Researcher: The target is a nitrogen regulatory protein of the P-II family, from Pseudomonadota.

Target sequence: MNAIAQRLLTIVCESVLEPFLEEELPKLGVHGYTITDARGLGSHGRRSGAWRKEGNIRVEILCDEALAEVIVTHLRAEYERDYGLLIFSAPVQVHSA

Starting binder: EEEEEEEGGGGSGERRRRNAAEREPLQALMRALFAAARILRQARALSVSPEEIEQIDRVLEIVRRYQRVVFDRLKEIQRQQ

Predicted structure:
């Protein structure tokens, strides 16, 4: 079987949160993620308007449903509404190792 | 790096060094606040006393407010780079 059904969990947030996420995610059992710079209107949940110089990031995590729920539960407990995290996921097929 | 002080110490070079020196303690403070919140949530989950739960919730709100202050300052420091 070369394709594995998983979820792509995406977190969009201010880049100042990156070092905290990098410490927290491995403790939850996340062993891989991709971080990219991000810009946009409304891509940060409650934030609107122009991008700031400090920038934002998009963190992408391939995980199964159980781990996705653990991650979401953790992030909501730690970063509750005031940090502007946008968290969403979608089913994906993973075609690589 | 100490050699950069020859520039007179007042310009952008000294501000950048001061900002970098402030970032690490603020990140450490944020980590400590996250850790405190996690411990308080664990204690809350084990408590059977409504009064203790209420006090824990008050402290958690204070921690959350301080986290916002630290977060905002980290953003300010990043903006000045």
């Amino acid at each position: 079987m070369n394709a594995i059904a998983q979820r792509l969990l995406t977190i969009v947030c201010e880049s100042v949160l990156e070092p905290f996420l990098e410490e927290e995610l491995p403790k939850l059992g996340v062993h891989g993620y991709t971080i990219t710079d991000a810009r946009g209107l409304g891509s940060h949940g409650r934030r609107s308007g122009a991008w700031r110089k400090e920038g934002n990031i998009r963190v992408e995590i391939l995980c199964d449903e159980a781990l996705a729920e653990v991650i979401v539960t953790h992030l909501r407990a730690e970063y509750e509404r005031d940090y502007g995290l946008l968290i969403f996921s979608a089913p994906v097929q993973v075609h690589s190792a | 790096e100490e050699e950069e002080e020859e520039e007179g110490g007042g310009g952008s070079g000294e501000r950048r060094r001061r900002n970098a020196a402030e970032r690490e303690p603020l990140q450490a403070l944020m980590r400590a606040l996250f850790a405190a919140a996690r411990i308080l949530r664990q204690a809350r989950a084990l408590s059977v006393s409504p009064e203790e739960i209420e006090q824990i919730d008050r402290v958690l709100e204070i921690v959350r407010r301080y986290q916002r202050v630290v977060f905002d300052r980290l953003k300010e420091i990043q903006r000045q780079q």

Modeller: All structures and binding effects here are computational predictions, with no experimental measurements behind them.

Researcher: Binder Arg41, in the first helix, rests on the target's Ala77 and forms a salt bridge with its Glu78. What does Arg41Trp do?

Modeller: Predicted affinity decreases sharply, and the mutant has no reliable docking position. Tryptophan is bulky and uncharged, so it probably cannot replace the pairing with Glu78.

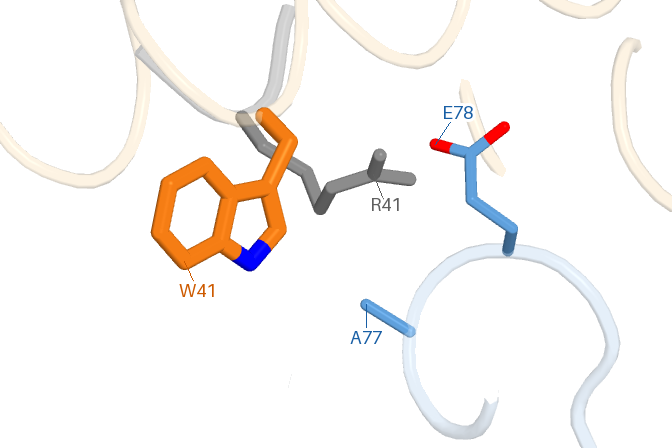
Arg41Trp overlaid on the earlier pose beside target Ala77 and Glu78, with the old side chain gray, the new one orange and target residues blue. Dashes in these pictures mark polar contacts in a single prediction; the description keeps to bonds found in a majority of the models.

Researcher: In the binder's second helix, Gln78 hydrogen-bonds to target Ser15. How about Gln78Asp?

Modeller: It comes out behind in the prediction. The hydrogen bond is gone, and the aspartate only grazes target Val16. It may be too short to reach Ser15, and it adds negative charge near an acidic surface.

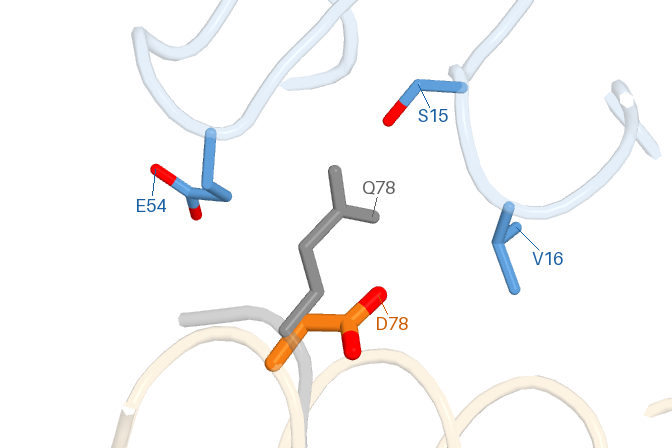
Gln78Asp with target Ser15, Val16 and Glu54.

Researcher: Phe71, on that same helix, lies against the target's Glu14, Val16, Leu17 and Tyr83. What happens with Phe71Ser?

Modeller: The swap is expected to reduce affinity greatly, and no convincing complex emerges. A small polar serine presumably leaves bare the largely hydrophobic patch that the ring covers.

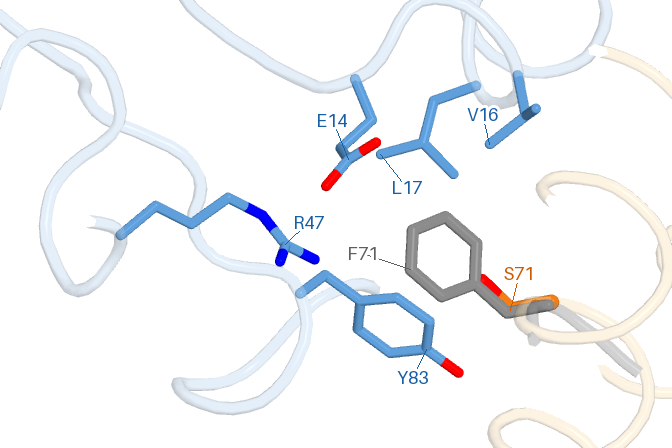
Phe71Ser overlaid on the earlier pose, with target Glu14, Val16, Leu17, Arg47 and Tyr83.

Researcher: Back to binder Arg41 and its contacts with target Ala77 and Glu78. And Arg41Val?

Modeller: That mutant is far less likely to bind, by the model, and its placement is uncertain. Valine fails much as tryptophan does, which suggests that losing arginine matters more than adding bulk.

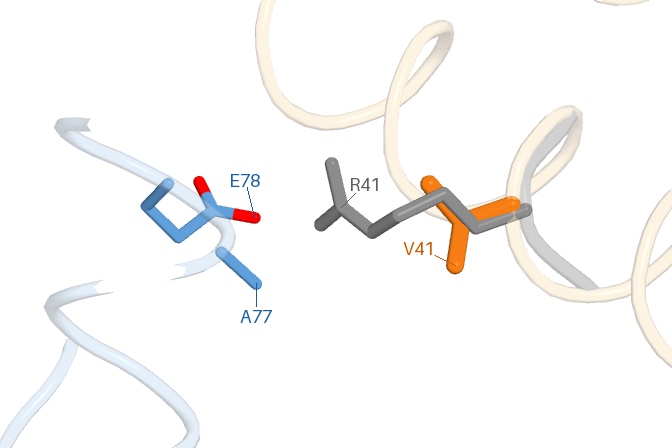
Arg41Val overlaid on the earlier pose, with target Ala77 and Glu78.

Researcher: Gln67, in the binder's second helix, just brushes target Tyr83. What comes of Gln67Tyr?

Modeller: It is predicted to weaken binding severely, leaving no trustworthy pose. Losing such a light contact hardly explains that, though a large ring might crowd the area around Tyr83.

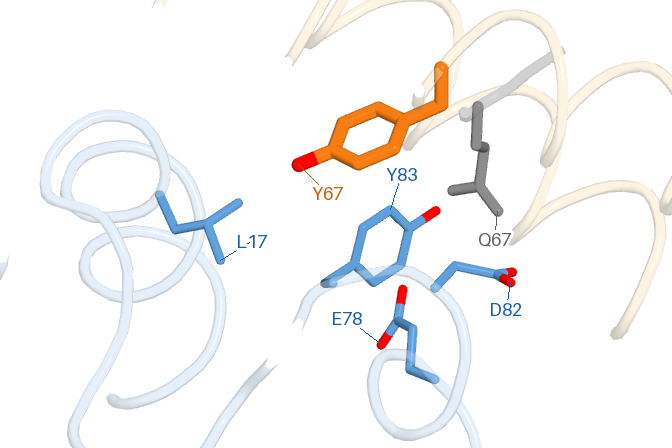
Gln67Tyr with target Leu17, Glu78, Asp82 and Tyr83.

Researcher: The binder ends in Gln81, which makes glancing contact with target Lys53. What about Gln81Ser?

Modeller: Predicted affinity is essentially unchanged, so the swap is not kept. Serine has no lasting contact with the target, and this loose end seems to contribute little.

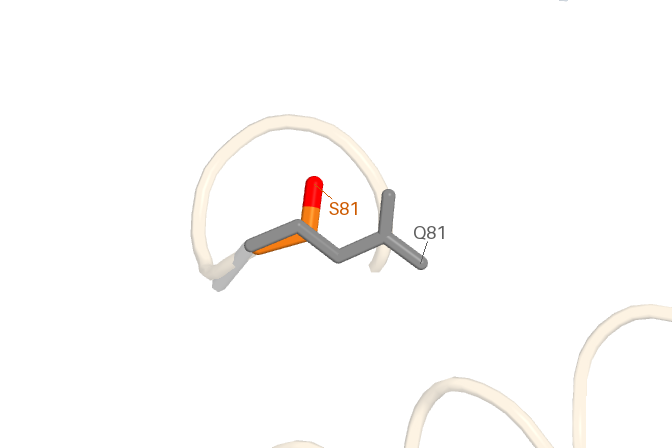
Gln81Ser, with no target residue near enough to draw.

Researcher: Phe34, in the binder's first helix, sits against target Phe20, Glu78 and Tyr79. How does Phe34Val fare?

Modeller: It falls far behind in the prediction, with no dependable binding arrangement. Valine is hydrophobic but probably too short to reach the target's rings, and its branching next to the backbone suits helices poorly.

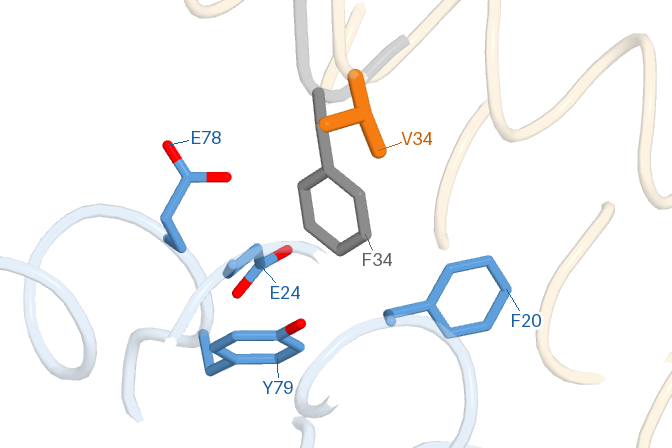
Phe34Val overlaid on the earlier pose, with target Phe20, Glu24, Glu78 and Tyr79.

Researcher: One turn along, binder Arg38 leans on target Glu78 and forms a salt bridge with it. What does Arg38Phe give?

Modeller: A large decrease in predicted affinity. The phenylalanine only skims Glu78, and the salt bridge disappears. This acidic spot appears to need a positive partner.

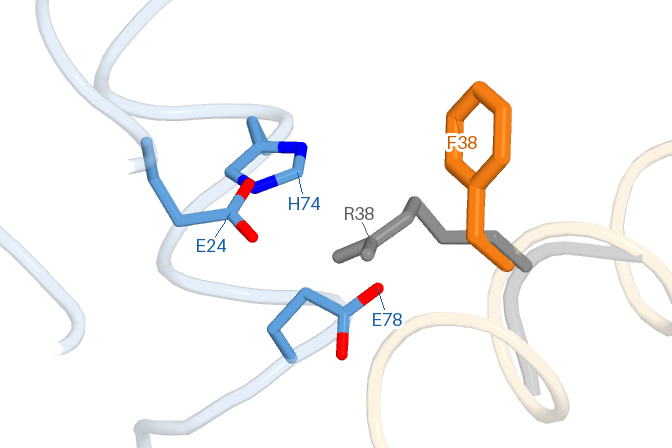
Arg38Phe with target Glu24, His74 and Glu78.

Researcher: Suppose binder Arg41, next to target Ala77 and paired with Glu78, takes the swap Arg41Leu?

Modeller: That is expected to reduce affinity heavily, and the binder finds no credible position. Leucine favors helices, so poor helix formation is an unlikely explanation. The missing charge and reach fit all the hydrophobic replacements here.

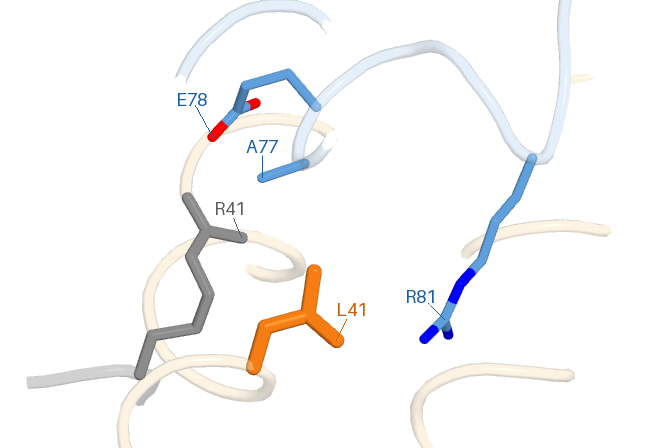
Arg41Leu with target Ala77, Glu78 and Arg81.

Researcher: Arg64, in the binder's second helix, has only a faint contact with target Tyr83. What is the effect of Arg64Met?

Modeller: The mutant is less likely to bind, by the model. Methionine grazes target Glu80. Binder Met30 now packs against target Tyr83 and binder Gln67 hydrogen-bonds to it, but binder Arg41 loses its salt bridge to target Glu78. That indirect loss may outweigh the gains.

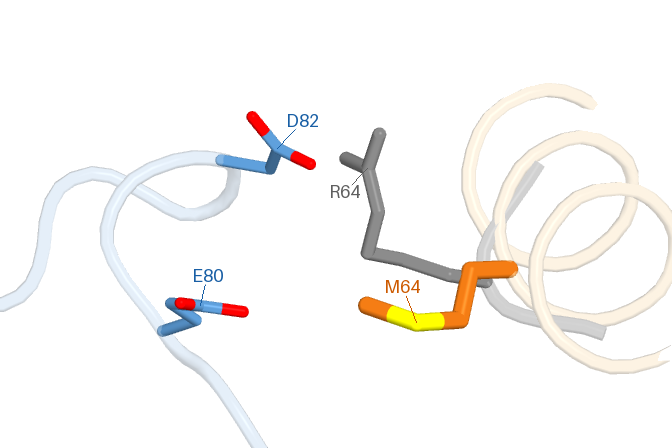
Arg64Met with target Glu80 and Asp82.

Researcher: Binder Lys75, also in the second helix, lies along target Glu14 and Val16 and makes a salt bridge to Glu14. And Lys75Glu?

Modeller: Predicted affinity decreases steeply, and no well-defined complex forms. Reversing the charge probably turns attraction to Glu14 into repulsion. After all these mutants, the starting binder is still the current lead.

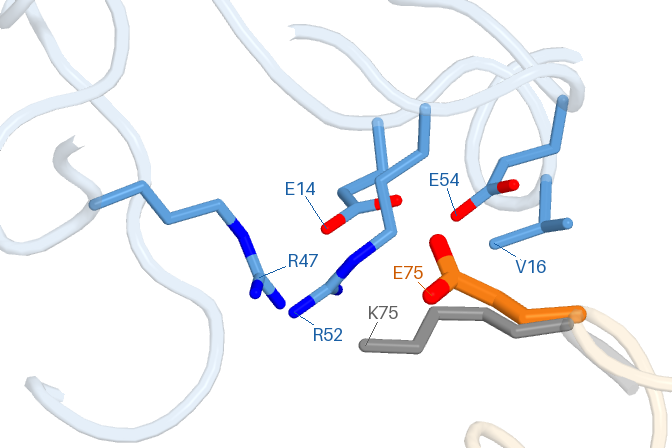
Lys75Glu overlaid on the earlier pose, with target Glu14, Val16, Arg47, Arg52 and Glu54.

Researcher: Return to binder Phe71, on target Glu14, Val16, Leu17 and Tyr83. What does Phe71Tyr do?

Modeller: It comes out ahead in the prediction and becomes the current lead. The ring keeps its packing, and the new hydroxyl hydrogen-bonds to Glu14. Binder Met30 and Phe34 also settle against target Tyr83, although binder Arg64 ends up near the similarly charged target Arg81. The gain plausibly comes from adding a polar bond while retaining the ring that serine lacks.

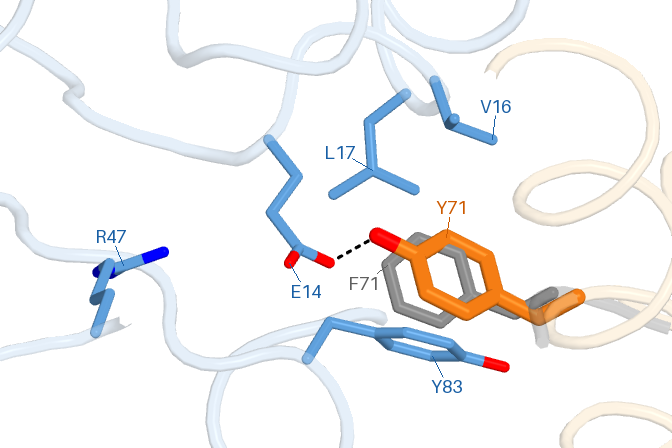
Phe71Tyr with target Glu14, Val16, Leu17, Arg47 and Tyr83.

Researcher: With Tyr71 in place, binder Gln67 still touches target Tyr83 only lightly. How about Gln67Val?

Modeller: It is predicted to weaken binding greatly relative to the current lead. Valine does pack against Tyr83, but binder Met30 and Phe34 both lose their contact with that ring. Considering the tyrosine swap at this position too, flexible glutamine may leave room for its neighbors in a way stiffer side chains cannot.

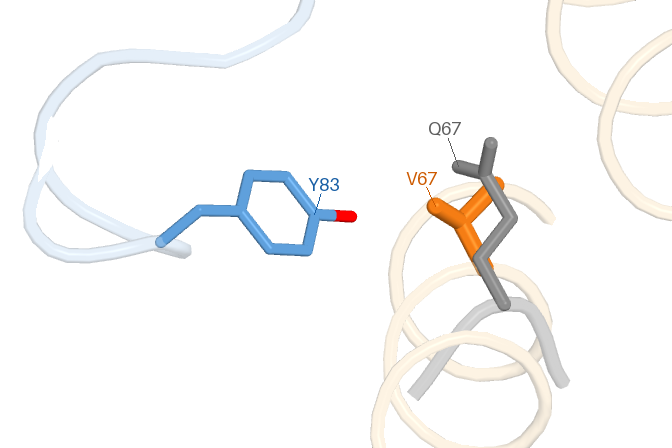
Gln67Val with target Tyr83.

Researcher: Gln27, in the binder's first helix, rests on target Phe20. What happens with Gln27Arg?

Modeller: It comes out about level in the prediction, so the current lead stands. Arginine touches target Pro19 as well as Phe20, and binder Arg64 packs against target Arg81. These extra contacts bring no clear benefit.

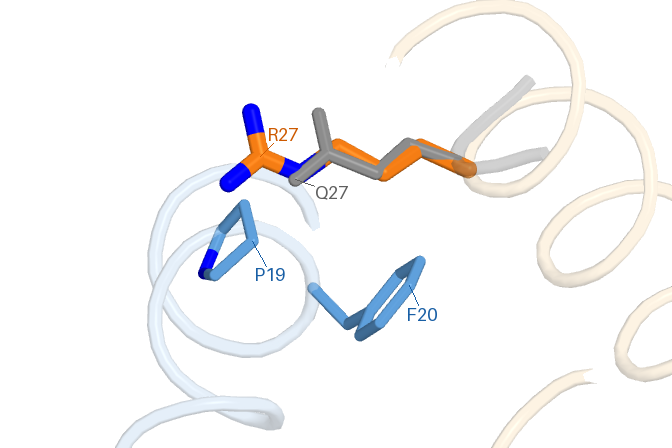
Gln27Arg with target Pro19 and Phe20.

Researcher: Nearby, binder Arg31 lies on target Phe20 and forms a salt bridge with Glu23. What about Arg31Gln?

Modeller: The swap is expected to reduce affinity. Glutamine preserves the Phe20 contact but loses the salt bridge, which points to the charge as the useful feature.

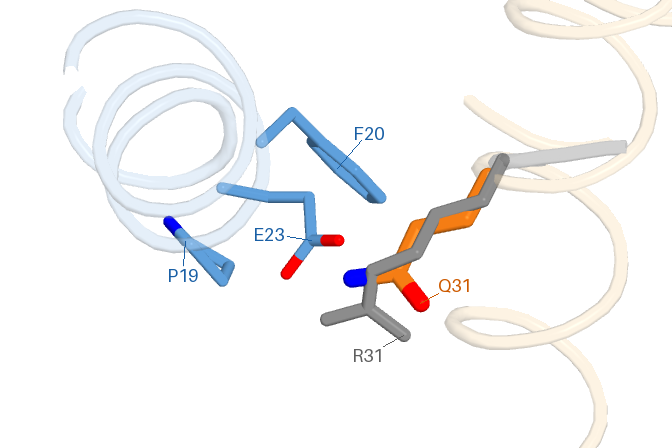
Arg31Gln with target Pro19, Phe20 and Glu23.

Researcher: In the current lead, binder Arg41 still contacts target Ala77 and pairs with Glu78. How does Arg41Gln compare?

Modeller: It comes out behind in the prediction, and glutamine holds no stable contact with the target. The setback is milder than with the hydrophobic swaps, though those start from a different lead. Polarity alone seems unable to replace arginine's length and charge.

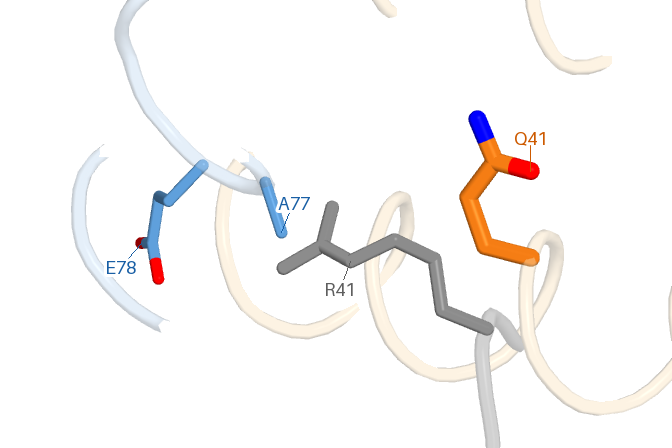
Arg41Gln with target Ala77 and Glu78.

Researcher: Gly9 sits in a binder loop with no persistent target contact. What does Gly9Thr do?

Modeller: Predicted affinity stays about the same, and the swap is not carried forward. Threonine also stays clear of the target, so the interface probably has little to gain or lose.

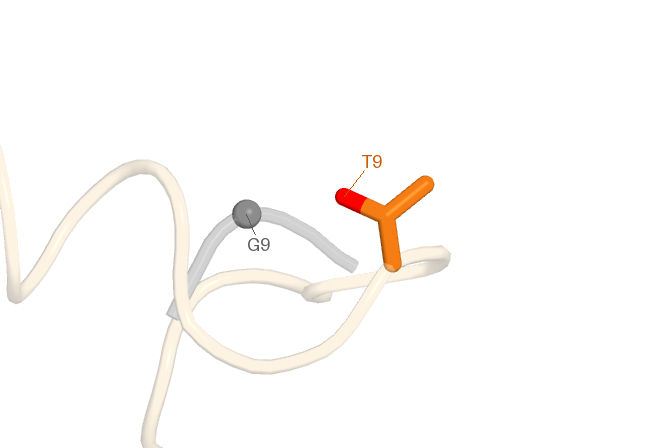
Gly9Thr, with the old binder overlaid on the new pose and no target residue near enough to draw.

Researcher: Binder Phe34 now touches target Phe20, Glu78, Tyr79 and Tyr83. And Phe34Leu?

Modeller: That is predicted to strengthen binding, and the mutant becomes the current lead, keeping Tyr71. Leucine packs against only Phe20 and Tyr79, while binder Arg41 gains a hydrogen bond to the backbone of target Ala77. Leucine may reach far enough where valine cannot, yet let the helix sit more snugly than phenylalanine does.

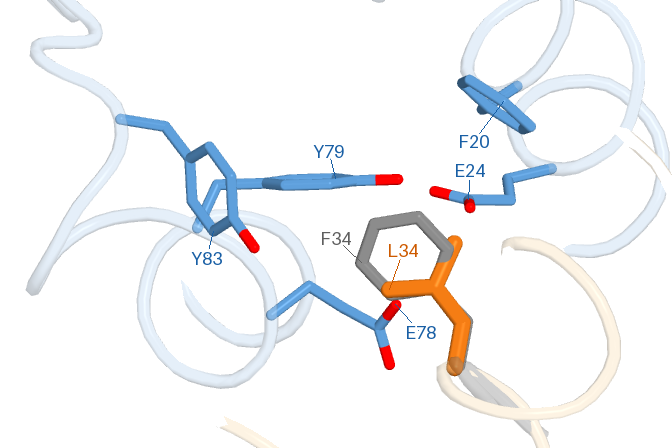
Phe34Leu with target Phe20, Glu24, Glu78, Tyr79 and Tyr83.

Researcher: From that binder, with Leu34 against target Phe20 and Tyr79, what does Leu34Tyr give?

Modeller: The mutant is much less likely to bind, by the model, and has no reliable pose. Since phenylalanine is accommodated here, the hydroxyl may be the problem, adding length and polarity in a tight hydrophobic space.

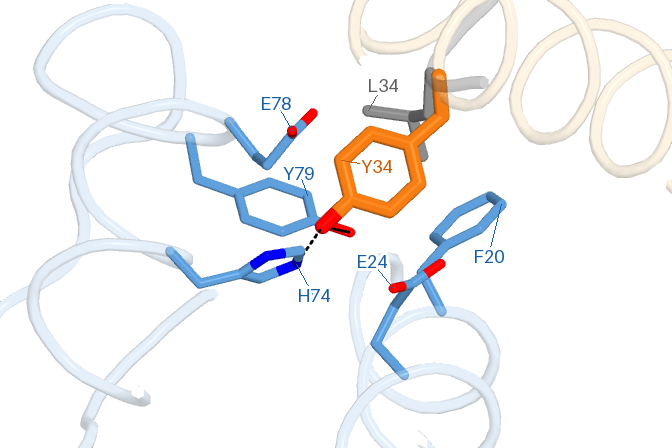
Leu34Tyr with target Phe20, Glu24, His74, Glu78 and Tyr79.

Researcher: Which design is best overall?

Modeller: The one carrying Phe71Tyr and Phe34Leu. It comes out far ahead of the starting binder in the prediction, with a confidently modelled interface.

Final binder: EEEEEEEGGGGSGERRRRNAAEREPLQALMRALLAAARILRQARALSVSPEEIEQIDRVLEIVRRYQRVVYDRLKEIQRQQ

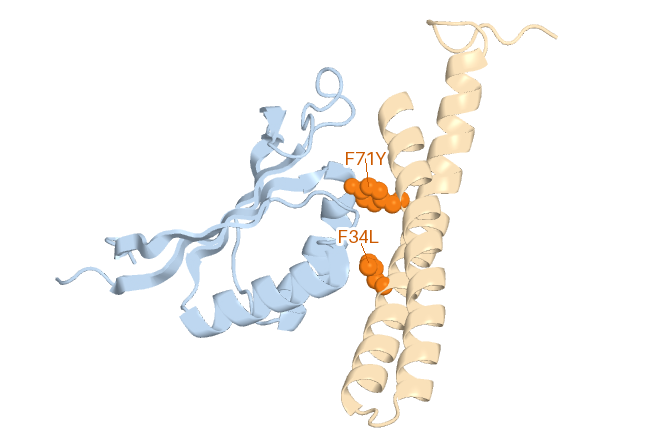
The whole final complex, with the target pale blue, the binder pale orange and the side chains that differ from the start as orange spheres.

Researcher: What does this target want from a binder?

Modeller: The predictions favor a closely fitted hydrophobic center bordered by positive charges. At binder position 71 they favor an aromatic ring over target Val16, Leu17 and Tyr83, preferably tyrosine for its hydrogen bond to Glu14. At position 34 they favor medium-sized leucine against target Phe20 and Tyr79. Binder Met30 and Leu74 add packing around Phe20, though neither is tested by a swap.

Around that center, they favor long, positive side chains: binder Arg31 for target Glu23, Arg38 for Glu24 and Glu78, Arg41 for Glu78 and the Ala77 backbone, and Lys75 for Glu14. Binder Gln78 supplies a hydrogen bond to target Ser15. Also present but untested are the salt bridge from binder Arg79 to target Glu54 and the hydrogen bond from binder Arg68 to the backbone of target Asp82.

The predictions argue against removing or reversing the positive charges tested, shrinking binder position 71 to serine, putting valine or tyrosine at 34, or placing aspartate at 78. They also favor keeping binder Arg64 and Gln67, despite their slight contacts, while positions 9, 27 and 81 tolerate the swaps tried. More contact does not guarantee higher predicted affinity, so judge each swap by what happens to its neighbors as well.